# Side-chain changes in a minibinder against an EthD domain-containing protein

This site asks a binder to cover two kinds of surface at once. On the target, an EthD domain-containing protein from Sphingomonadaceae, a helix rich in glycine, alanine and methionine offers few side chains that can hydrogen bond. Beside it, loops set a phenylalanine among polar and acidic groups. All structures and outcomes here are computed predictions, and none has been measured in an experiment.

Target sequence: MKMKLVALTRPQPGREAEYHDWYNNTHLPELVNKFGMAGAQRYKLAAKLMGSDENEFLAIYDIEADDPMAFLGAMGAAAQGGELTQSDAQDFGTCYTALFTEHGERVVPG

Starting minibinder, 84 residues: SEKRKKNFELLVEYAISLLKYFKDKQKPERRFFAALNLLEGVINAVKPASPELSKEAEQYFYERLRELDPELYEKVMEEIRRRQ

In silico complex, binder last:
């Protein structure tokens, strides 16, 4: 089944360069390559139309797998085994990370 | 089932590994808010499949947090009790 792992995150104050270097050059490639994801893309907040969320960056990971919980478990196992590079330059007190499966049909231009 | 219990334990261990990495690298207040956010993440990841398993995952998180950082554990438990 097709899934999206969605992460809304922000850097710790004053550690923006460290956060982006880790995210772009280590974190994103590590997740994609270690878990066989179809790809990933980061986005910078351009405008907030509604909401109280304070995160500034979005990452969307494209995943095809059989079981969402098993996939999260595999990520947890890799982290526990020291296979993922950690960083404290990201604000883990505000981050939003969630795994979504498809719901309904894709809408295309008529 | 036993497969679902193993997966939530791995998810909890992921959360705990982040808190372990932070232990001597961040101010206590930042670690406290990170712990609360990670706890919420564990609860919400498991609850749709089983509210009962979500409570088990929550208790496992507390046990592992207590083993990792007793002082942070006490602050987290104080906050959870305050919210009840």

Each mutant is made from the baseline, the best design so far, and compared with it. Its changes carry forward only if it becomes the new baseline.

## 1. Positions 14 and 37

The binder has phenylalanine in place of Tyr14, which rests on target Gly76 and Ala79, and histidine in place of Asn37, which touches target Gly93 and hydrogen bonds to the backbone of Phe92 and Cys95. The mutant ranks worse and has no reliable bound structure. Disturbed backbone bonds are a plausible cause, but the changes are not separated.

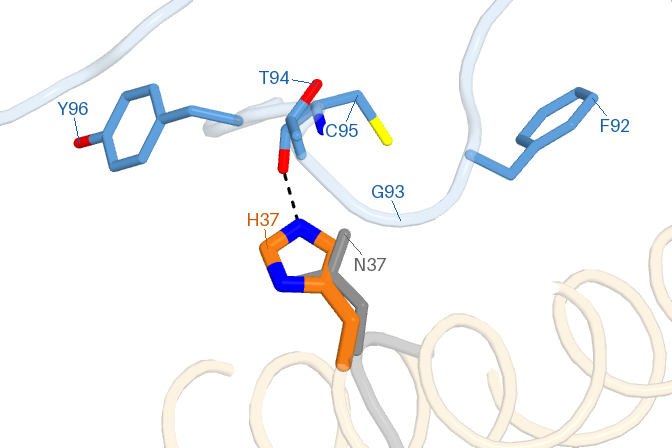
Histidine (orange) in place of binder Asn37 (gray), with target residues Phe92 to Tyr96 in blue. Here and below, any dashes link polar atoms that lie close in one sampled model; a bond that most other predictions lack is treated as absent in the text.

## 2. Positions 13 and 17

This mutant carries histidine in place of Glu13, which lies against target Gln80, and phenylalanine in place of Ser17, which grazes target Ala79 and Gln86. It scores below the baseline. Its placement is uncertain, so contacts cannot say why.

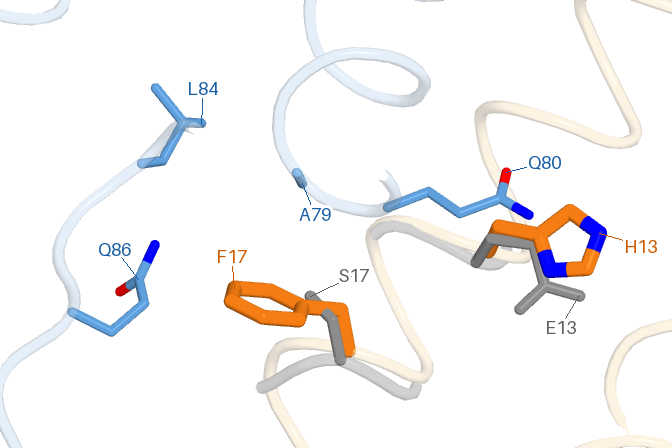
Histidine and phenylalanine in place of binder Glu13 and Ser17, near target Ala79, Gln80 and Gln86.

## 3. Positions 18 and 37

Threonine goes in place of binder Leu18, which contacts target Gln86 and Phe92, and serine in place of the backbone-bonding Asn37. The pair is predicted to weaken binding. No dependable pose emerges, though both shorter side chains might fall short of the target loop.

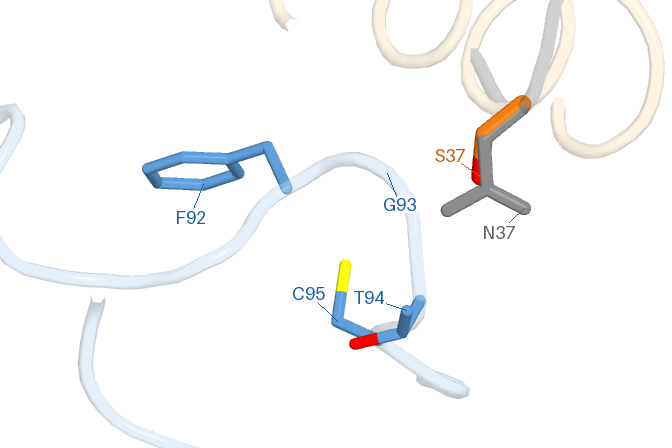
Serine in place of binder Asn37, overlaid on the baseline pose beside target Phe92 to Cys95.

## 4. Positions 22 and 33

The binder takes asparagine in place of Phe22, which sits against target Asp88 and Phe92, and leucine in place of Phe33, which brushes target Gly93. This combination is predicted to be deleterious, and the complex is poorly defined. Lost nonpolar cover for target Phe92 may contribute.

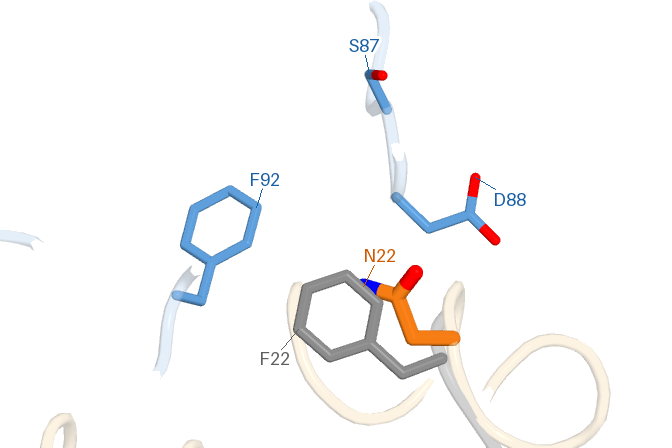
Asparagine in place of binder Phe22, overlaid on the baseline pose beside target Ser87, Asp88 and Phe92.

## 5. Positions 22 and 37

Tyrosine in place of binder Phe22 adds a hydroxyl to the ring beside target Asp88 and Phe92, while leucine in place of binder Asn37 removes the amide that bonds to the target backbone. The mutant ranks worse. Without a trustworthy pose, either change could be responsible.

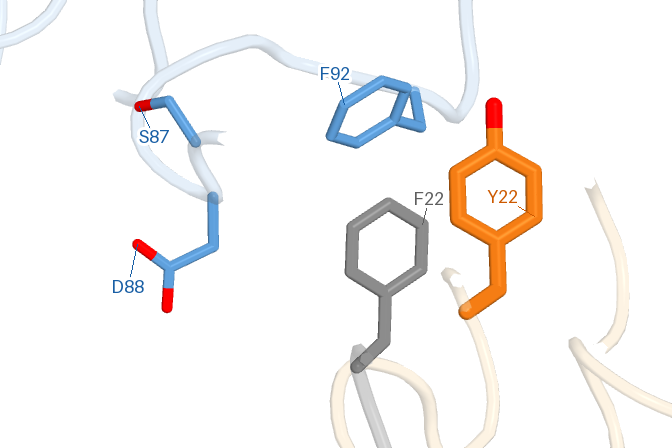
Tyrosine in place of binder Phe22, with target Ser87, Asp88 and Phe92.

## 6. Positions 17 and 33

Here the binder has tryptophan in place of Ser17 and asparagine in place of Phe33. The serine only skims target Ala79 and Gln86, and the phenylalanine target Gly93. The mutant is predicted to bind worse, and its placement is unclear. Both large rings tried at position 17 accompany a decline, which suggests limited room, although neither is tested alone.

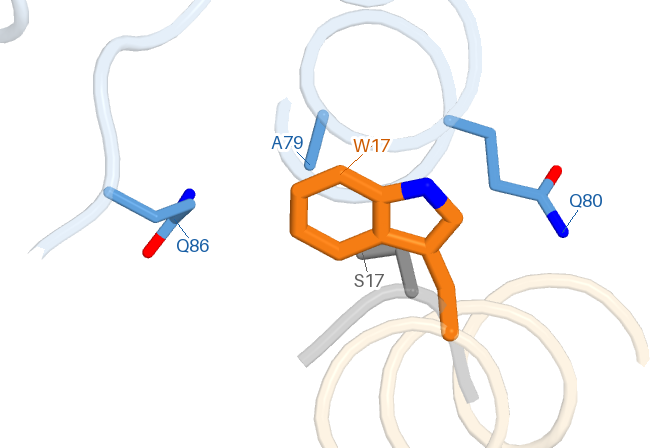
Tryptophan in place of binder Ser17, with target Ala79, Gln80 and Gln86.

## 7. Position 37

The only change is methionine in place of binder Asn37, the hydrogen-bond partner of target Phe92 and Cys95. It scores below the baseline and yields no convincing complex. Methionine cannot reproduce an amide's hydrogen bonds, so the target backbone probably loses its partner. The histidine, serine and leucine mutants also fit a need for asparagine's particular reach and polarity.

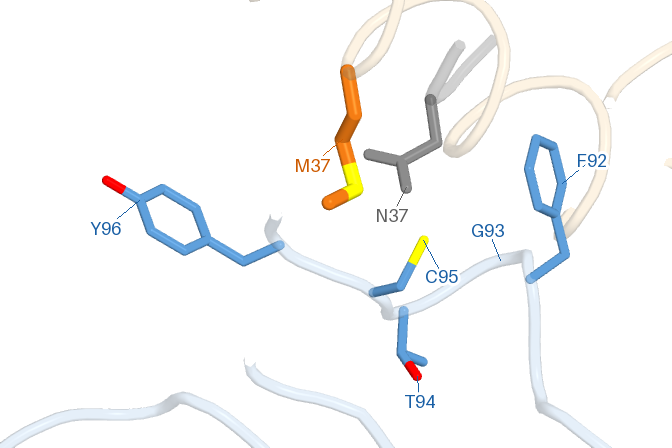
Methionine in place of binder Asn37, with target Phe92 to Tyr96.

## 8. Position 13

Proline stands in place of binder Glu13, a first-helix residue touching target Gln80. The change is predicted to be deleterious, and the pose is unreliable. Proline lacks the backbone NH that a helix needs, so it may distort this part of the binding face.

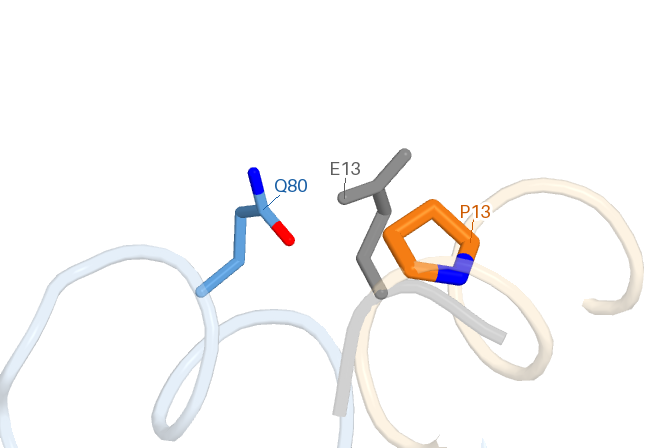
Proline in place of binder Glu13, with target Gln80.

## 9. Positions 4 and 8

Early in its first helix, the binder has leucine in place of Arg4 and alanine in place of Phe8. Neither original residue touches the target consistently. The mutant ranks far better and becomes the baseline.

Binder Leu4 now lies against target Met69, which binder Ala8 just reaches. Binder Leu10, Tyr14 and Leu19 gain contacts with target Gly76, Met75 and Phe92, respectively. Meanwhile binder Gln26 leaves target Asp88, and binder Asn37 loses its bond to target Phe92. Leucine likely suits the greasy methionine better than a charged arginine does, and removing the ring may let the helix settle, but their shares are unknown.

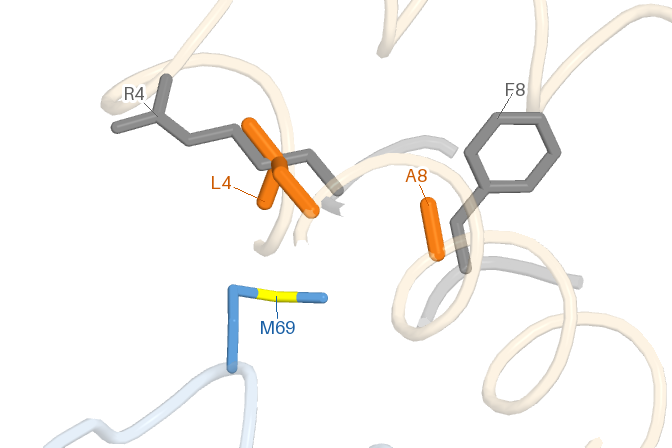
Leucine and alanine in place of binder Arg4 and Phe8, with target Met69.

## 10. Positions 26 and 38

Glycine goes in place of binder Gln26, a loop residue that now touches target Phe92 and hydrogen bonds to target Gln12 and the Gln90 backbone. Methionine goes in place of binder Leu38, which grazes target Phe92. The mutant scores far below the baseline.

Neither new residue keeps a steady contact, and binder Leu18 and Leu19 come away from target Phe92. Binder Lys27 meets target Asp88 but also nears the like-charged target Arg15. A looser, unanchored loop could account for this.

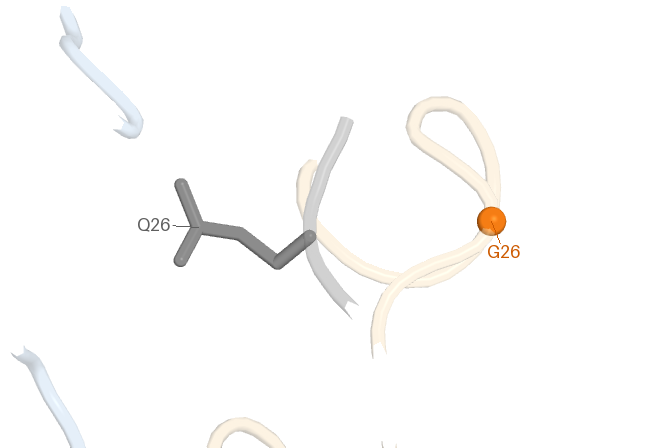
Glycine in place of binder Gln26, with the old binder overlaid on the new pose and no target residue near enough to draw.

## 11. Positions 14 and 25

The binder carries asparagine in place of Tyr14, which covers target Met75, Gly76 and Ala79, and arginine in place of Lys25, which touches target Asp88. It is predicted to bind much worse. The arginine keeps that contact, but the asparagine misses target Met75, and binder Leu10, Leu18 and Leu19 also lose packing. A broad ring may be what seats the binder on this flat helix, though that change is not isolated.

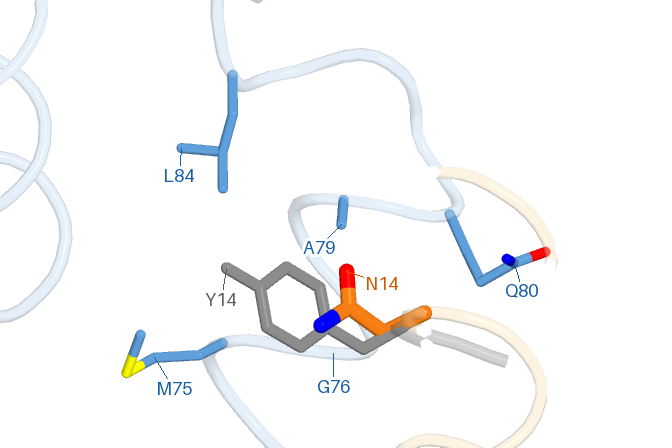
Asparagine in place of binder Tyr14, with target Met75, Gly76 and Ala79.

## 12. Positions 10 and 22

This mutant has alanine in place of Leu10, which spans target Gly73, Gly76 and Ala77, and glutamate in place of Phe22, which contacts target Ser87, Asp88 and Phe92. It ranks far worse and has no credible pose. It probably suffers from reduced nonpolar contact at both sites and from a negative charge near target Asp88.

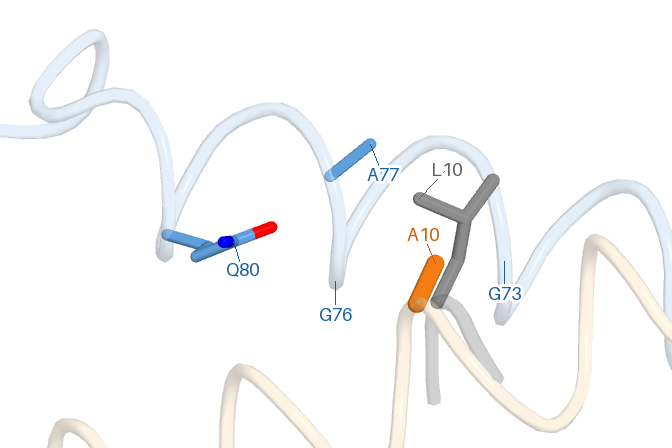
Alanine in place of binder Leu10, with target Gly73, Gly76 and Ala77.

## 13. Positions 19 and 22

The binder has phenylalanine in place of Leu19 and methionine in place of Phe22, both of which originally touch target Phe92. The pair is predicted to weaken binding greatly. Binder Phe19 finds no steady partner, and Met22 keeps only target Phe92. Binder Tyr21 loses a bond to the target Asp88 backbone, although binder Gln26 and Asn37 regain backbone bonds. These mixed shifts give no clear explanation.

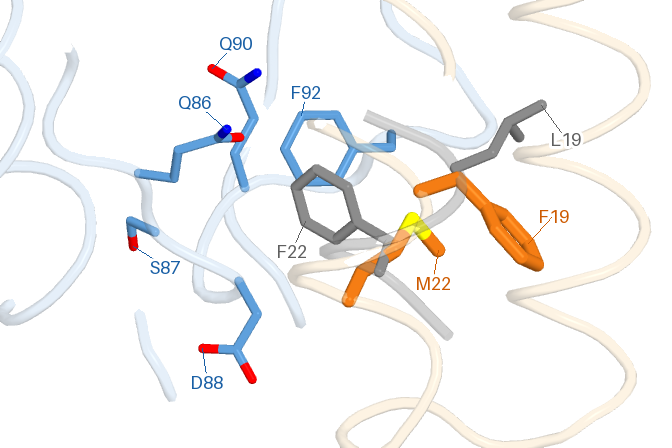
Phenylalanine and methionine in place of binder Leu19 and Phe22, with target Ser87, Asp88 and Phe92.

## 14. Position 22

The single change is leucine in place of binder Phe22, the ring against target Ser87, Asp88 and Phe92. It is predicted to be beneficial and joins the baseline.

The leucine retains target Asp88 and Phe92. Binder Ser17 and Gln26 gain bonds to the backbone of target Ala79 and Asp88, respectively, while binder Leu11, Tyr14 and Leu19 lose some packing. A compact, branched nonpolar group may fit this loop better than a ring or a long, flexible methionine.

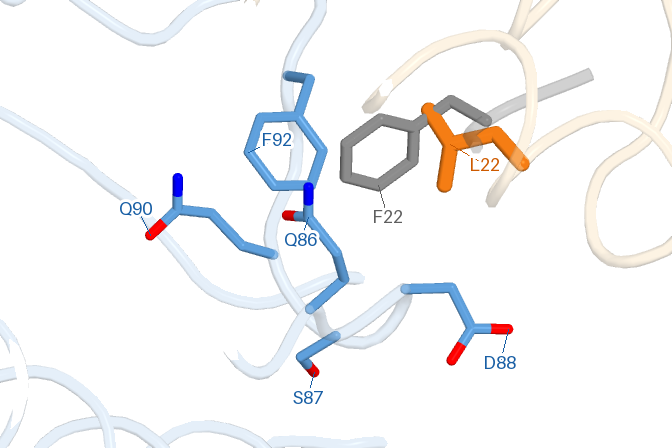
Leucine in place of binder Phe22, with target Ser87, Asp88 and Phe92.

## 15. Positions 30 and 37

The binder's second helix takes histidine in place of Arg30, which hydrogen bonds to target Gln12, and leucine in place of Asn37, which bonds to the backbone of target Phe92 and Cys95. The mutant scores far below the baseline. The histidine hardly reaches target Gln12, and the leucine merely leans on target Thr94. Lost hydrogen bonds are the likely cost, in line with mutant 7.

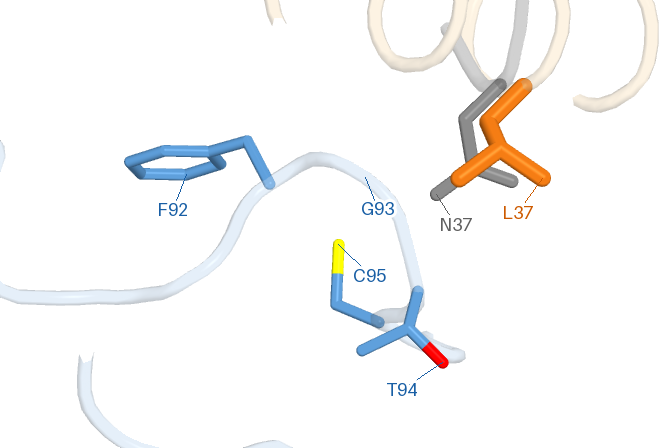
Leucine in place of binder Asn37, with target Phe92 to Cys95.

## 16. Positions 11 and 18

The binder has valine in place of Leu11, which only brushes target Leu72, and isoleucine in place of Leu18, which rests on target Phe92. The mutant ranks better, and both changes are kept.

The valine sits against target Leu72, and the isoleucine holds target Phe92. Binder Tyr14 regains target Met75 and binder Gln26 adds a bond to the target Asp88 side chain, while binder Ser17 loses its backbone bond. The reshaped side chains may together seat the helix more snugly.

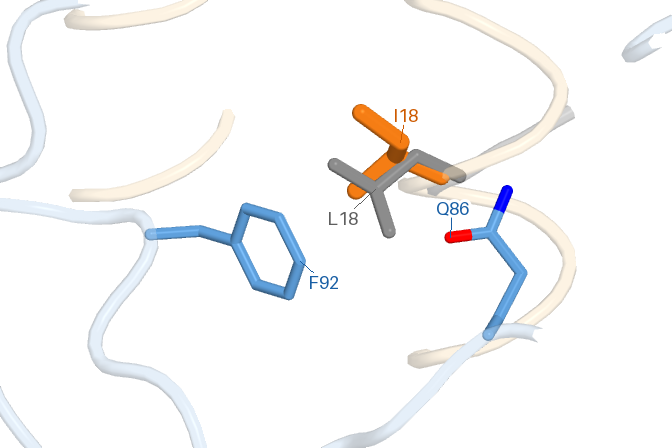
Isoleucine in place of binder Leu18, with target Gln86 and Phe92.

## What the predictions favor

Mutant 16 is the best design overall and ranks far better than the start. It carries Leu4, Ala8, Val11, Ile18 and Leu22.

Final sequence: SEKLKKNAELVVEYAISILKYLKDKQKPERRFFAALNLLEGVINAVKPASPELSKEAEQYFYERLRELDPELYEKVMEEIRRRQ

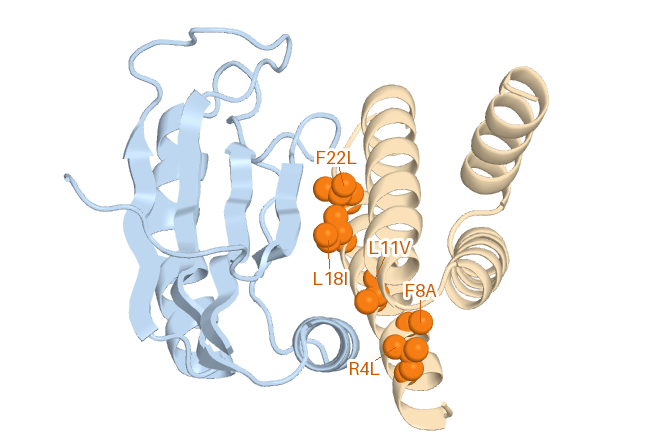
The final complex, with the target pale blue, the binder pale orange and side chains that differ from the start as orange spheres.

Along the target helix, the predictions favor a largely nonpolar binder face: Leu4 on target Met69 with a small Ala8 nearby, Val11 on target Leu72, and Leu10 and Tyr14 over the target's glycines and alanines. Around target Phe92 they favor branched aliphatic side chains, binder Ile18 and Leu22. Of the retained changes, only Leu22 is tested alone.

At the target loops, they favor well-placed polar groups. Binder Asn37 bonds to the backbone of target Phe92 and Cys95, binder Tyr21 to that of target Gln86, and binder Gln26 to target Asp88. Binder Arg30 bonds to target Gln12 and forms a salt bridge with target Asp91.

On the binder, single changes argue against methionine at 37 and proline at 13. Paired changes argue more tentatively against other replacements for Asn37, large rings at 17 or 19, small side chains at 10 or 14, polar or acidic ones at 22, and glycine at 26.